# Fitting an antibody to the β-sheet of ribosomal protein uL18

A tyrosine stood out on the β-sheet of the target, the bacterial large ribosomal subunit protein uL18, where it formed an aromatic patch with nearby phenylalanines. An antibody Fv covered this patch and reached across the adjoining strands to a helix. All structures and binding effects described here were predicted by computation, and none was measured in a laboratory.

Target sequence: MKHTKTEKRERRKMHIRKNLNGTSVKPRVFVFKSNKYFYAGVADDEKSIVLMSKMVHKKEEDIVKMAKTFASDLKKKKIEVAVFDRSGYRYHGLIAAFADELRNNGIKI

Starting antibody: VH: QVQLVQSGAEVKKPGSSVKVSCKASGYTSPFSTTSWVRQAPGQGLEYLGIIYWVIDITNYNEKFKGRVTITADKSTSTAYMELSSLRSEDTAVYYCARKPMPPEDYDDDILVWGQGTMVTVSS VL: DVVMTQSPLSLPVTLGQPASISCRSSQSVVNFLGNNALYWFQQRPGQSPRRLIYKASNRDSGVPDRFSGSGSGTDFTLKISRVEAEDVGVYYCMQSTQYPLTFGQGTKLEIK

Structure prediction before any mutation:
Amino acid sequence: MKHTKTEKRERRKMHIRKNLNGTSVKPRVFVFKSNKYFYAGVADDEKSIVLMSKMVHKKEEDIVKMAKTFASDLKKKKIEVAVFDRSGYRYHGLIAAFADELRNNGIKI
Amino acid sequence: QVQLVQSGAEVKKPGSSVKVSCKASGYTSPFSTTSWVRQAPGQGLEYLGIIYWVIDITNYNEKFKGRVTITADKSTSTAYMELSSLRSEDTAVYYCARKPMPPEDYDDDILVWGQGTMVTVSS
Amino acid sequence: DVVMTQSPLSLPVTLGQPASISCRSSQSVVNFLGNNALYWFQQRPGQSPRRLIYKASNRDSGVPDRFSGSGSGTDFTLKISRVEAEDVGVYYCMQSTQYPLTFGQGTKLEIK
């Protein structure tokens, strides 16, 4: 009948998003996975803009390396605290690897 | 190879609306963006707004004050720009394009423009 | 809004001679990562714009090496070392440090 895996994730994403809001001081870090790629971005929801985004192949080692660069770029802008939006994904696997590496590099999420 | 194909020319009366489509052929990225820019005859380029397809963030040029609406349909890889309450000064070629963001956050350094859609607003 | 001002607005050039176009912004166009978010587009008669230069000084793929960009902060220049007939058109600078994205007025390059 009904809800595909994608549709179930979209419902979870919409619910979580209603409760998460990023600002210039405490922006929202969000993620997305496709078949081949892992994406991460930073949004200021008050201004309706994306401040930064990165894309890598969906491999743990590439994601961890990118997370280090991502954290460094945030710190250059004096951003050490962010709202983590897991974007309807479970906090597991590659999502957890990305988030954990941000924490290891000084980003409080 | 990415191509942006826009809907055809339109002739409209003042006070009506127009909706221009922009389809990406050959390549669709879930991280795609679409910007809209217009050019009145003999004039320069003017930004209308942008949509981020994956995160559903939309930003509009305030000069249009709610007359412009930008949407995207991921299933057809098509973005739309609707301009309402048309005036004769809205006569222009309307372009869709990938926005020229700083490329160091991506490996896509290629900016692609659609062919343009002529919209003529006349009595 | 960031105002982009080009000069000259009309640029008649003899074939084979150099051409230079200035673009000045009302405020710094240095972005979040420290790069100049300044771009140059060429629009040939009857065509859509084409990006020539990104981040002030980097040529796009397929752009002839006679085109070069320079400058930083608020003052930028597009140079054509030797103008060819195919270079006829209107040239625009654009900034992307903040919305709305804004363009210069355009410089019309003509062969005299």

Antibody residues carry the prefix VH or VL and are numbered sequentially along each chain. Each mutant was made from, and compared with, the best design up to that point, called the reference.

## CDR-H2 beside the aromatic patch

VH I55 rested against target F30, and VH I55L exchanged it for its isomer. Predicted binding was essentially unchanged, so the starting design remained the reference. Leucine met the same ring, which suggested that the position of the branch mattered little.

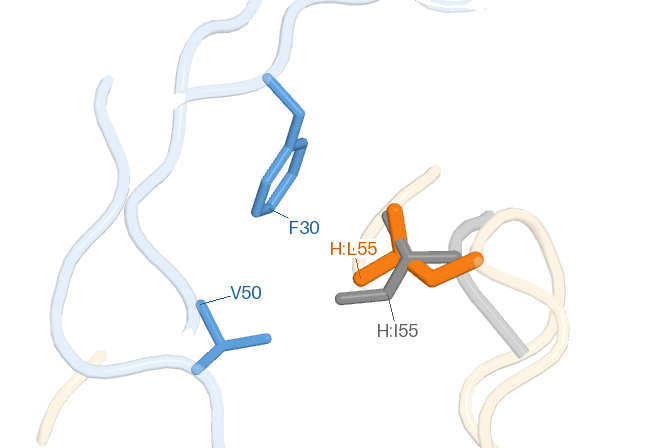
VH I55L near target F30 and V50, with the old side chain in gray, the new one in orange and target residues in blue. Here and below, any dashes link polar atoms that lie close in one sampled model; the text goes by what most predictions agree on, which may be fewer bonds.

VH I55P replaced that same isoleucine on target F30 with proline. Predicted binding was stronger, and this mutant became the reference. Proline kept the contact and added target V50. Its compact ring may have fitted between them while restraining the loop backbone.

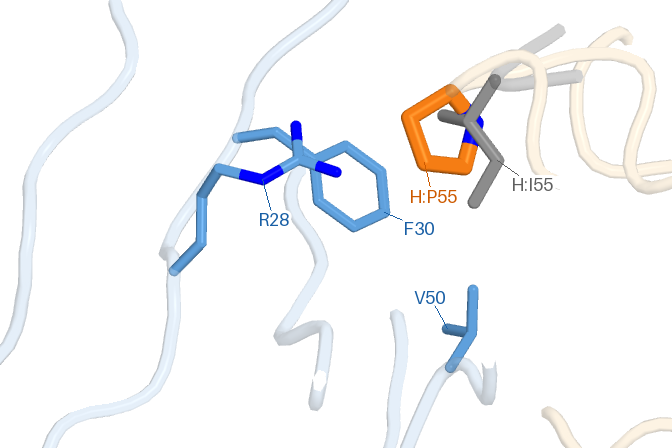
VH I55P with target R28, F30 and V50.

## The antibody's aromatic side chains

VH F31K was paired with VL F32W. VH F31 had touched target F30, Y39, A40 and S53, while VL F32 had lain against target M52, K77 and I79, with a backbone hydrogen bond to K77. The pair weakened predicted binding and was dropped. The lysine only grazed target Y39, whereas the tryptophan kept the hydrogen bond and met target L51, M52 and K77. Loss of the VH ring was the likelier cause, although the mutations were not separated.

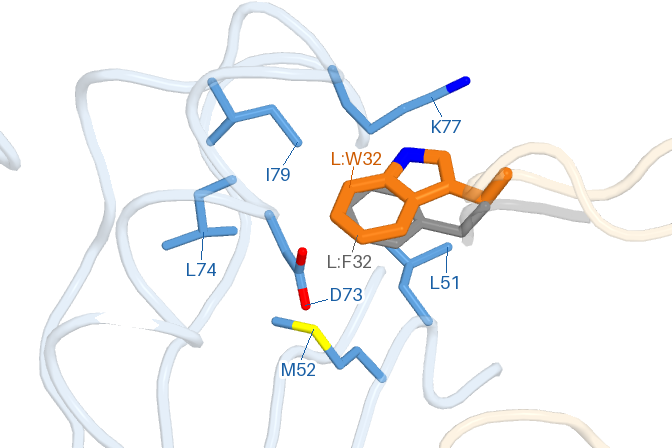
VL F32W among target L51, M52, D73, L74, K77 and I79.

VH Y52D put aspartate in place of a tyrosine that covered target I49 and V50. Predicted binding became far weaker, and the reference was retained. The mutant could not be placed reliably on the target. A short, charged side chain was probably a poor partner for these hydrophobic residues, since burying a carboxylate strips away its water.

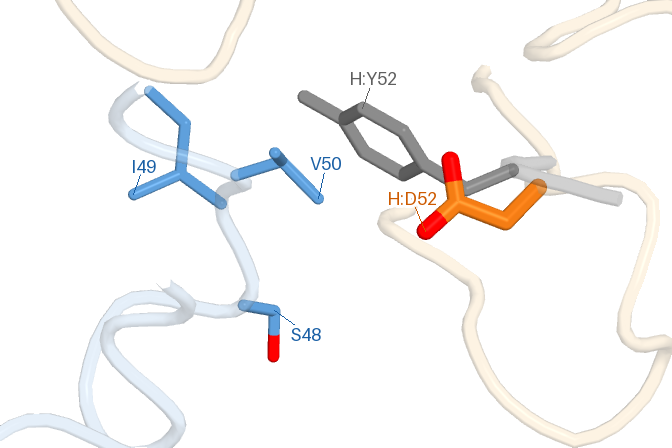
VH Y52D, overlaid on the reference pose, with target S48, I49 and V50.

## The light-chain loops

The next mutant combined VL L33Q, at a leucine against target D73, with VL Y99L, at a tyrosine against target I49. Together they strengthened predicted binding, and both were carried forward. VL L99 still met target I49, and VL Q33 lightly brushed target K54 and D73. A polar amide may have suited those charged neighbors better than leucine did, but either mutation could have supplied the gain.

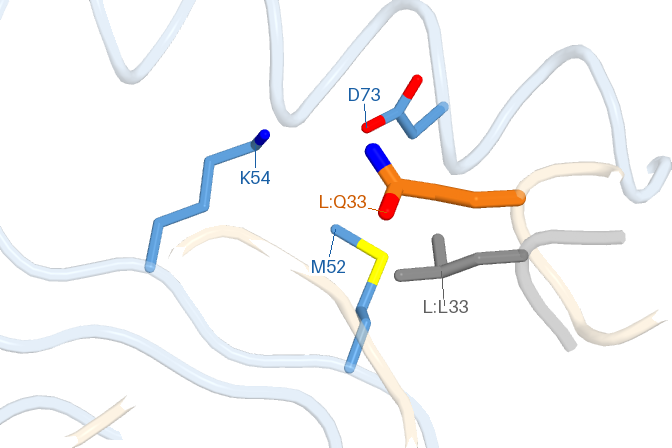
VL L33Q beside target M52, K54 and D73.

## The heavy-chain loops along the strands

VH V54F enlarged a valine that touched target F30 and F32. Alongside it, VH N59T replaced an asparagine that contacted target S48 and hydrogen-bonded to the backbone of target K47. Predicted binding was weaker, and neither was kept. The phenylalanine additionally reached target K13 and V31, while the threonine bonded to the backbone of target S48 and touched I49.

Elsewhere, VH D56 gained a salt bridge to target K13, but VH Y52 lost target I49, and VL F32 lost target I79 and its hydrogen bond to K77. Such scattered changes suggested that the antibody had shifted, at a cost that the new contacts did not repay.

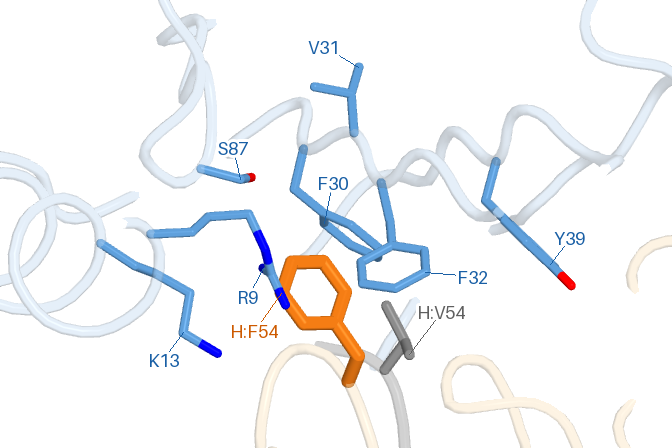
VH V54F with target R9, K13, F30, V31, F32, Y39 and S87.

VH Y52D was then combined with VH Y106E. The former tyrosine lay on target I49 and V50, and the latter had no consistent partner in the reference. This mutant was set aside with much weaker predicted binding. No dependable binding arrangement emerged. Because VH Y52D alone had behaved similarly, little could be learned about the glutamate.

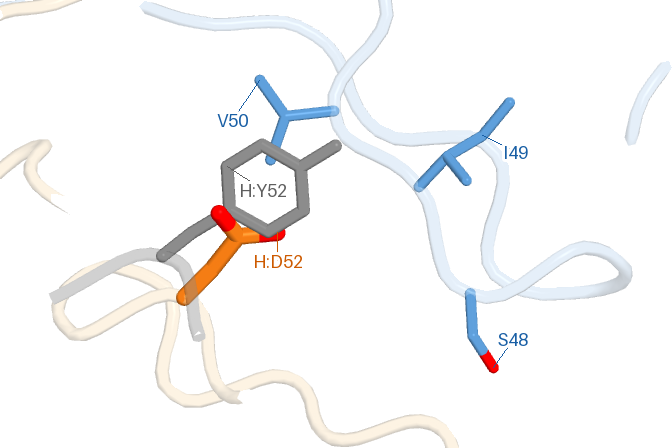
VH Y52D near target S48, I49 and V50.

VH I57T introduced a hydroxyl where isoleucine had leaned on target S48. Predicted binding weakened sharply, so isoleucine stayed. Threonine still touched target S48, leaving the loss unexplained by contacts alone. The position may have needed the greater nonpolar bulk of isoleucine.

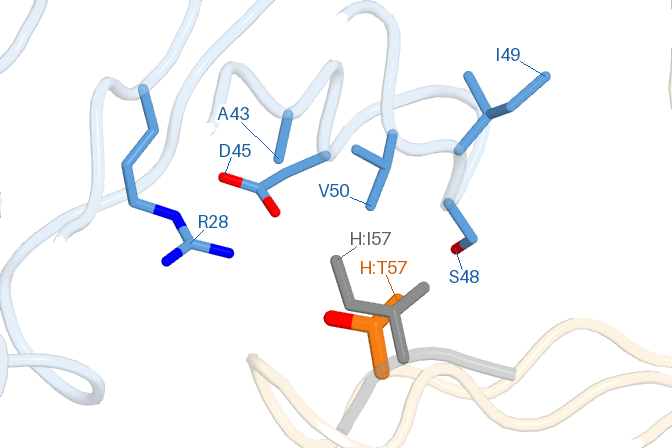
VH I57T among target R28, A43, D45, S48, I49 and V50.

In CDR-H3, VH P100Y replaced a proline that made no lasting contact with the target. Stronger predicted binding made this the new reference. The tyrosine had no regular partner either, but VH M101 now met target M55, and VL F32 reached target L74. The benefit was probably indirect, perhaps arising from a change in loop shape.

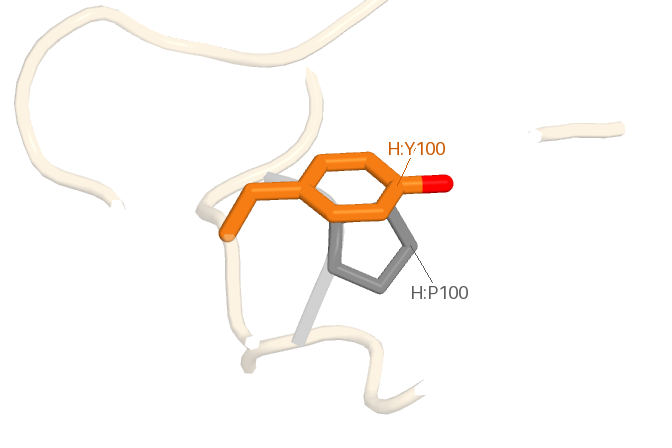
VH P100Y, with no target residue near enough to be drawn.

## Across the sheet and helix

VH F31L and VH P55N were made together. The phenylalanine had contacted target F30, F32, Y39, A40 and S53, and the proline target F30 and V50. Predicted binding was far weaker, and the reference stood. Leucine met target Y39, S53 and K54 but missed the target's phenylalanines, while asparagine only skimmed target R28, F30 and V50. Both mutations appeared to loosen the packing around target F30, and their separate shares were unknown.

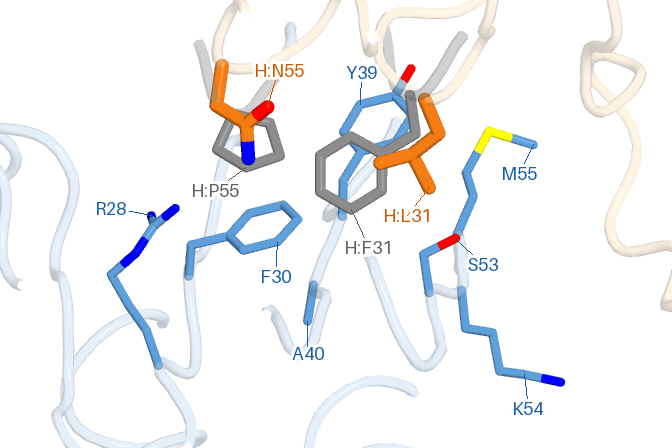
VH F31L and VH P55N with target R28, F30, Y39, A40, S53, K54 and M55.

VL F32V shrank a side chain that spanned target L51, M52, L74, K77 and I79. Predicted binding stayed about level, and the reference kept its phenylalanine. Valine held on to target L51, M52 and K77, although VH V54 lost target F32. A smaller hydrophobic residue apparently sufficed here.

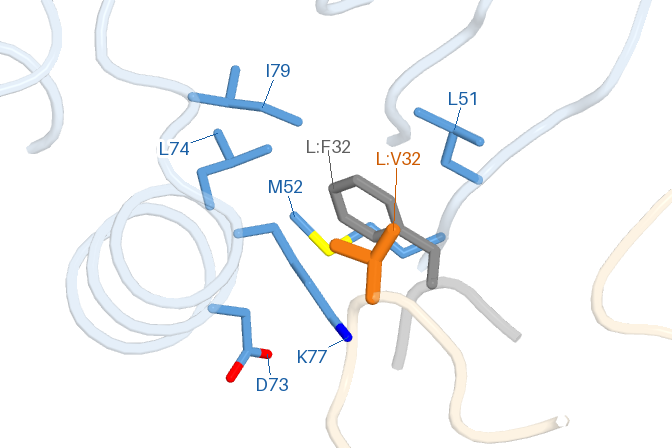
VL F32V facing target L51, M52, D73, L74, K77 and I79.

VH I57S and VH N59Q altered residues that both touched target S48, with the asparagine also bonded to the backbone of target K47. The result was much weaker predicted binding, and both were discarded. Serine made only a glancing contact with target R17. Glutamine stayed on target S48 but lacked the hydrogen bond. Either loss could have mattered, and a new contact between VH Y106 and target V56 evidently did not compensate.

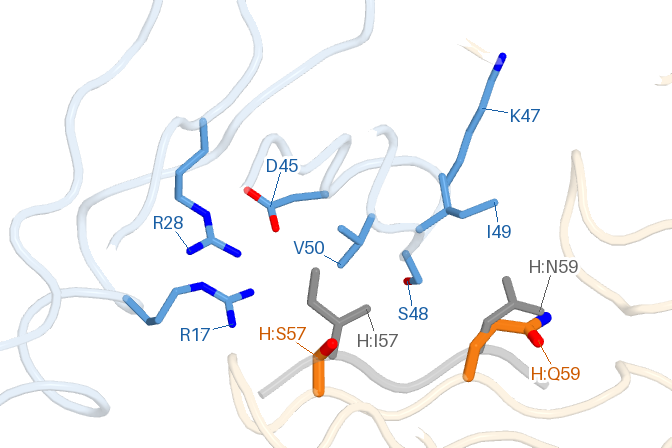
VH I57S and VH N59Q with target R17, R28, D45, K47, S48, I49 and V50.

VH F31Y added a hydroxyl to the ring lying on target F30, F32, Y39, A40 and S53, while VH P102Q replaced a proline that just reached target M55. Predicted binding grew stronger, and both entered the reference. The tyrosine kept the aromatic contacts and hydrogen-bonded to target S53. The glutamine still only brushed target M55, but VH P103 now settled against that methionine. The hydrogen bond, the adjusted loop or both may have helped.

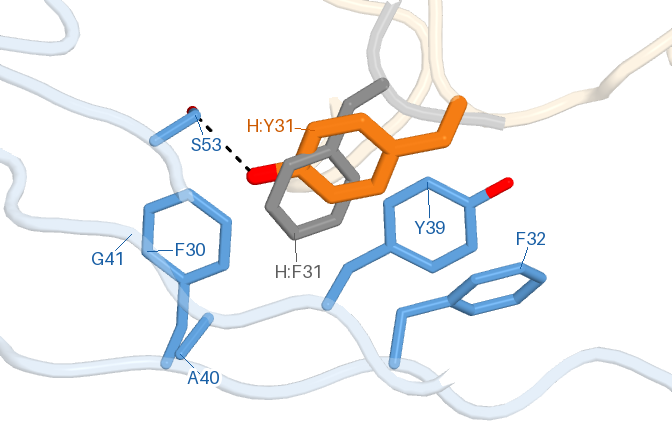
VH F31Y among target F30, F32, Y39, A40, G41 and S53.

VH I57R replaced the isoleucine on target S48, and VH P103A replaced the proline on target Y37 and M55. With this pair, predicted binding was far weaker, so the reference did not change. The mutant's position on the target was too uncertain to assign contacts. The result fitted a preference for a nonpolar residue at VH 57, though removing the proline may also have contributed.

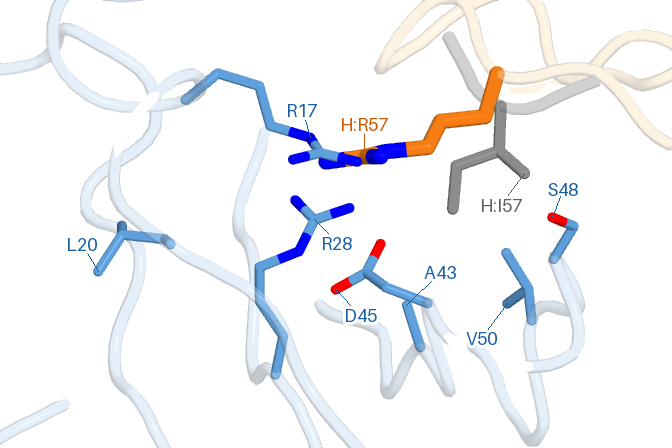
VH I57R, overlaid on the reference pose, with target R17, L20, R28, A43, D45, S48 and V50.

## The whole interface

The best design carried VH F31Y, I55P, P100Y and P102Q with VL L33Q and Y99L. Its predicted binding was far stronger than that of the starting antibody, and its interface was modelled with confidence.

Final sequence: VH: QVQLVQSGAEVKKPGSSVKVSCKASGYTSPYSTTSWVRQAPGQGLEYLGIIYWVPDITNYNEKFKGRVTITADKSTSTAYMELSSLRSEDTAVYYCARKYMQPEDYDDDILVWGQGTMVTVSS VL: DVVMTQSPLSLPVTLGQPASISCRSSQSVVNFQGNNALYWFQQRPGQSPRRLIYKASNRDSGVPDRFSGSGSGTDFTLKISRVEAEDVGVYYCMQSTQLPLTFGQGTKLEIK

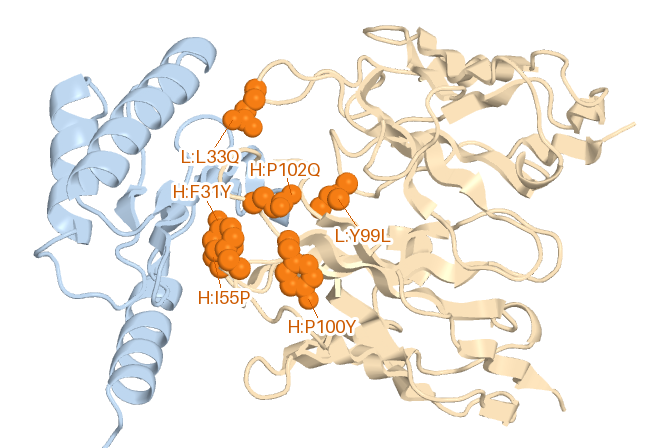
The final complex, with the target in pale blue, the antibody in pale orange and side chains that differ from the start as orange spheres.

The predictions favored nonpolar cover for the sheet, supported by hydrogen bonds. At the aromatic patch, this meant a ring at VH 31, with tyrosine also bonding to target S53, and compact residues at VH V54 and P55. Along target K47 to V50, it meant aromatic VH Y52, hydrophobic VH I57 and the short amide of VH N59. VH M101 and P103 covered target M55, VL L99 met target I49, and VL 32 accepted either phenylalanine or valine.

The predictions argued most clearly against aspartate at VH 52 and polar or charged replacements at VH 57. On the less certain evidence of paired mutations, they also disfavored removing the ring at VH 31, placing asparagine at VH 55, enlarging VH 54 and replacing VH N59.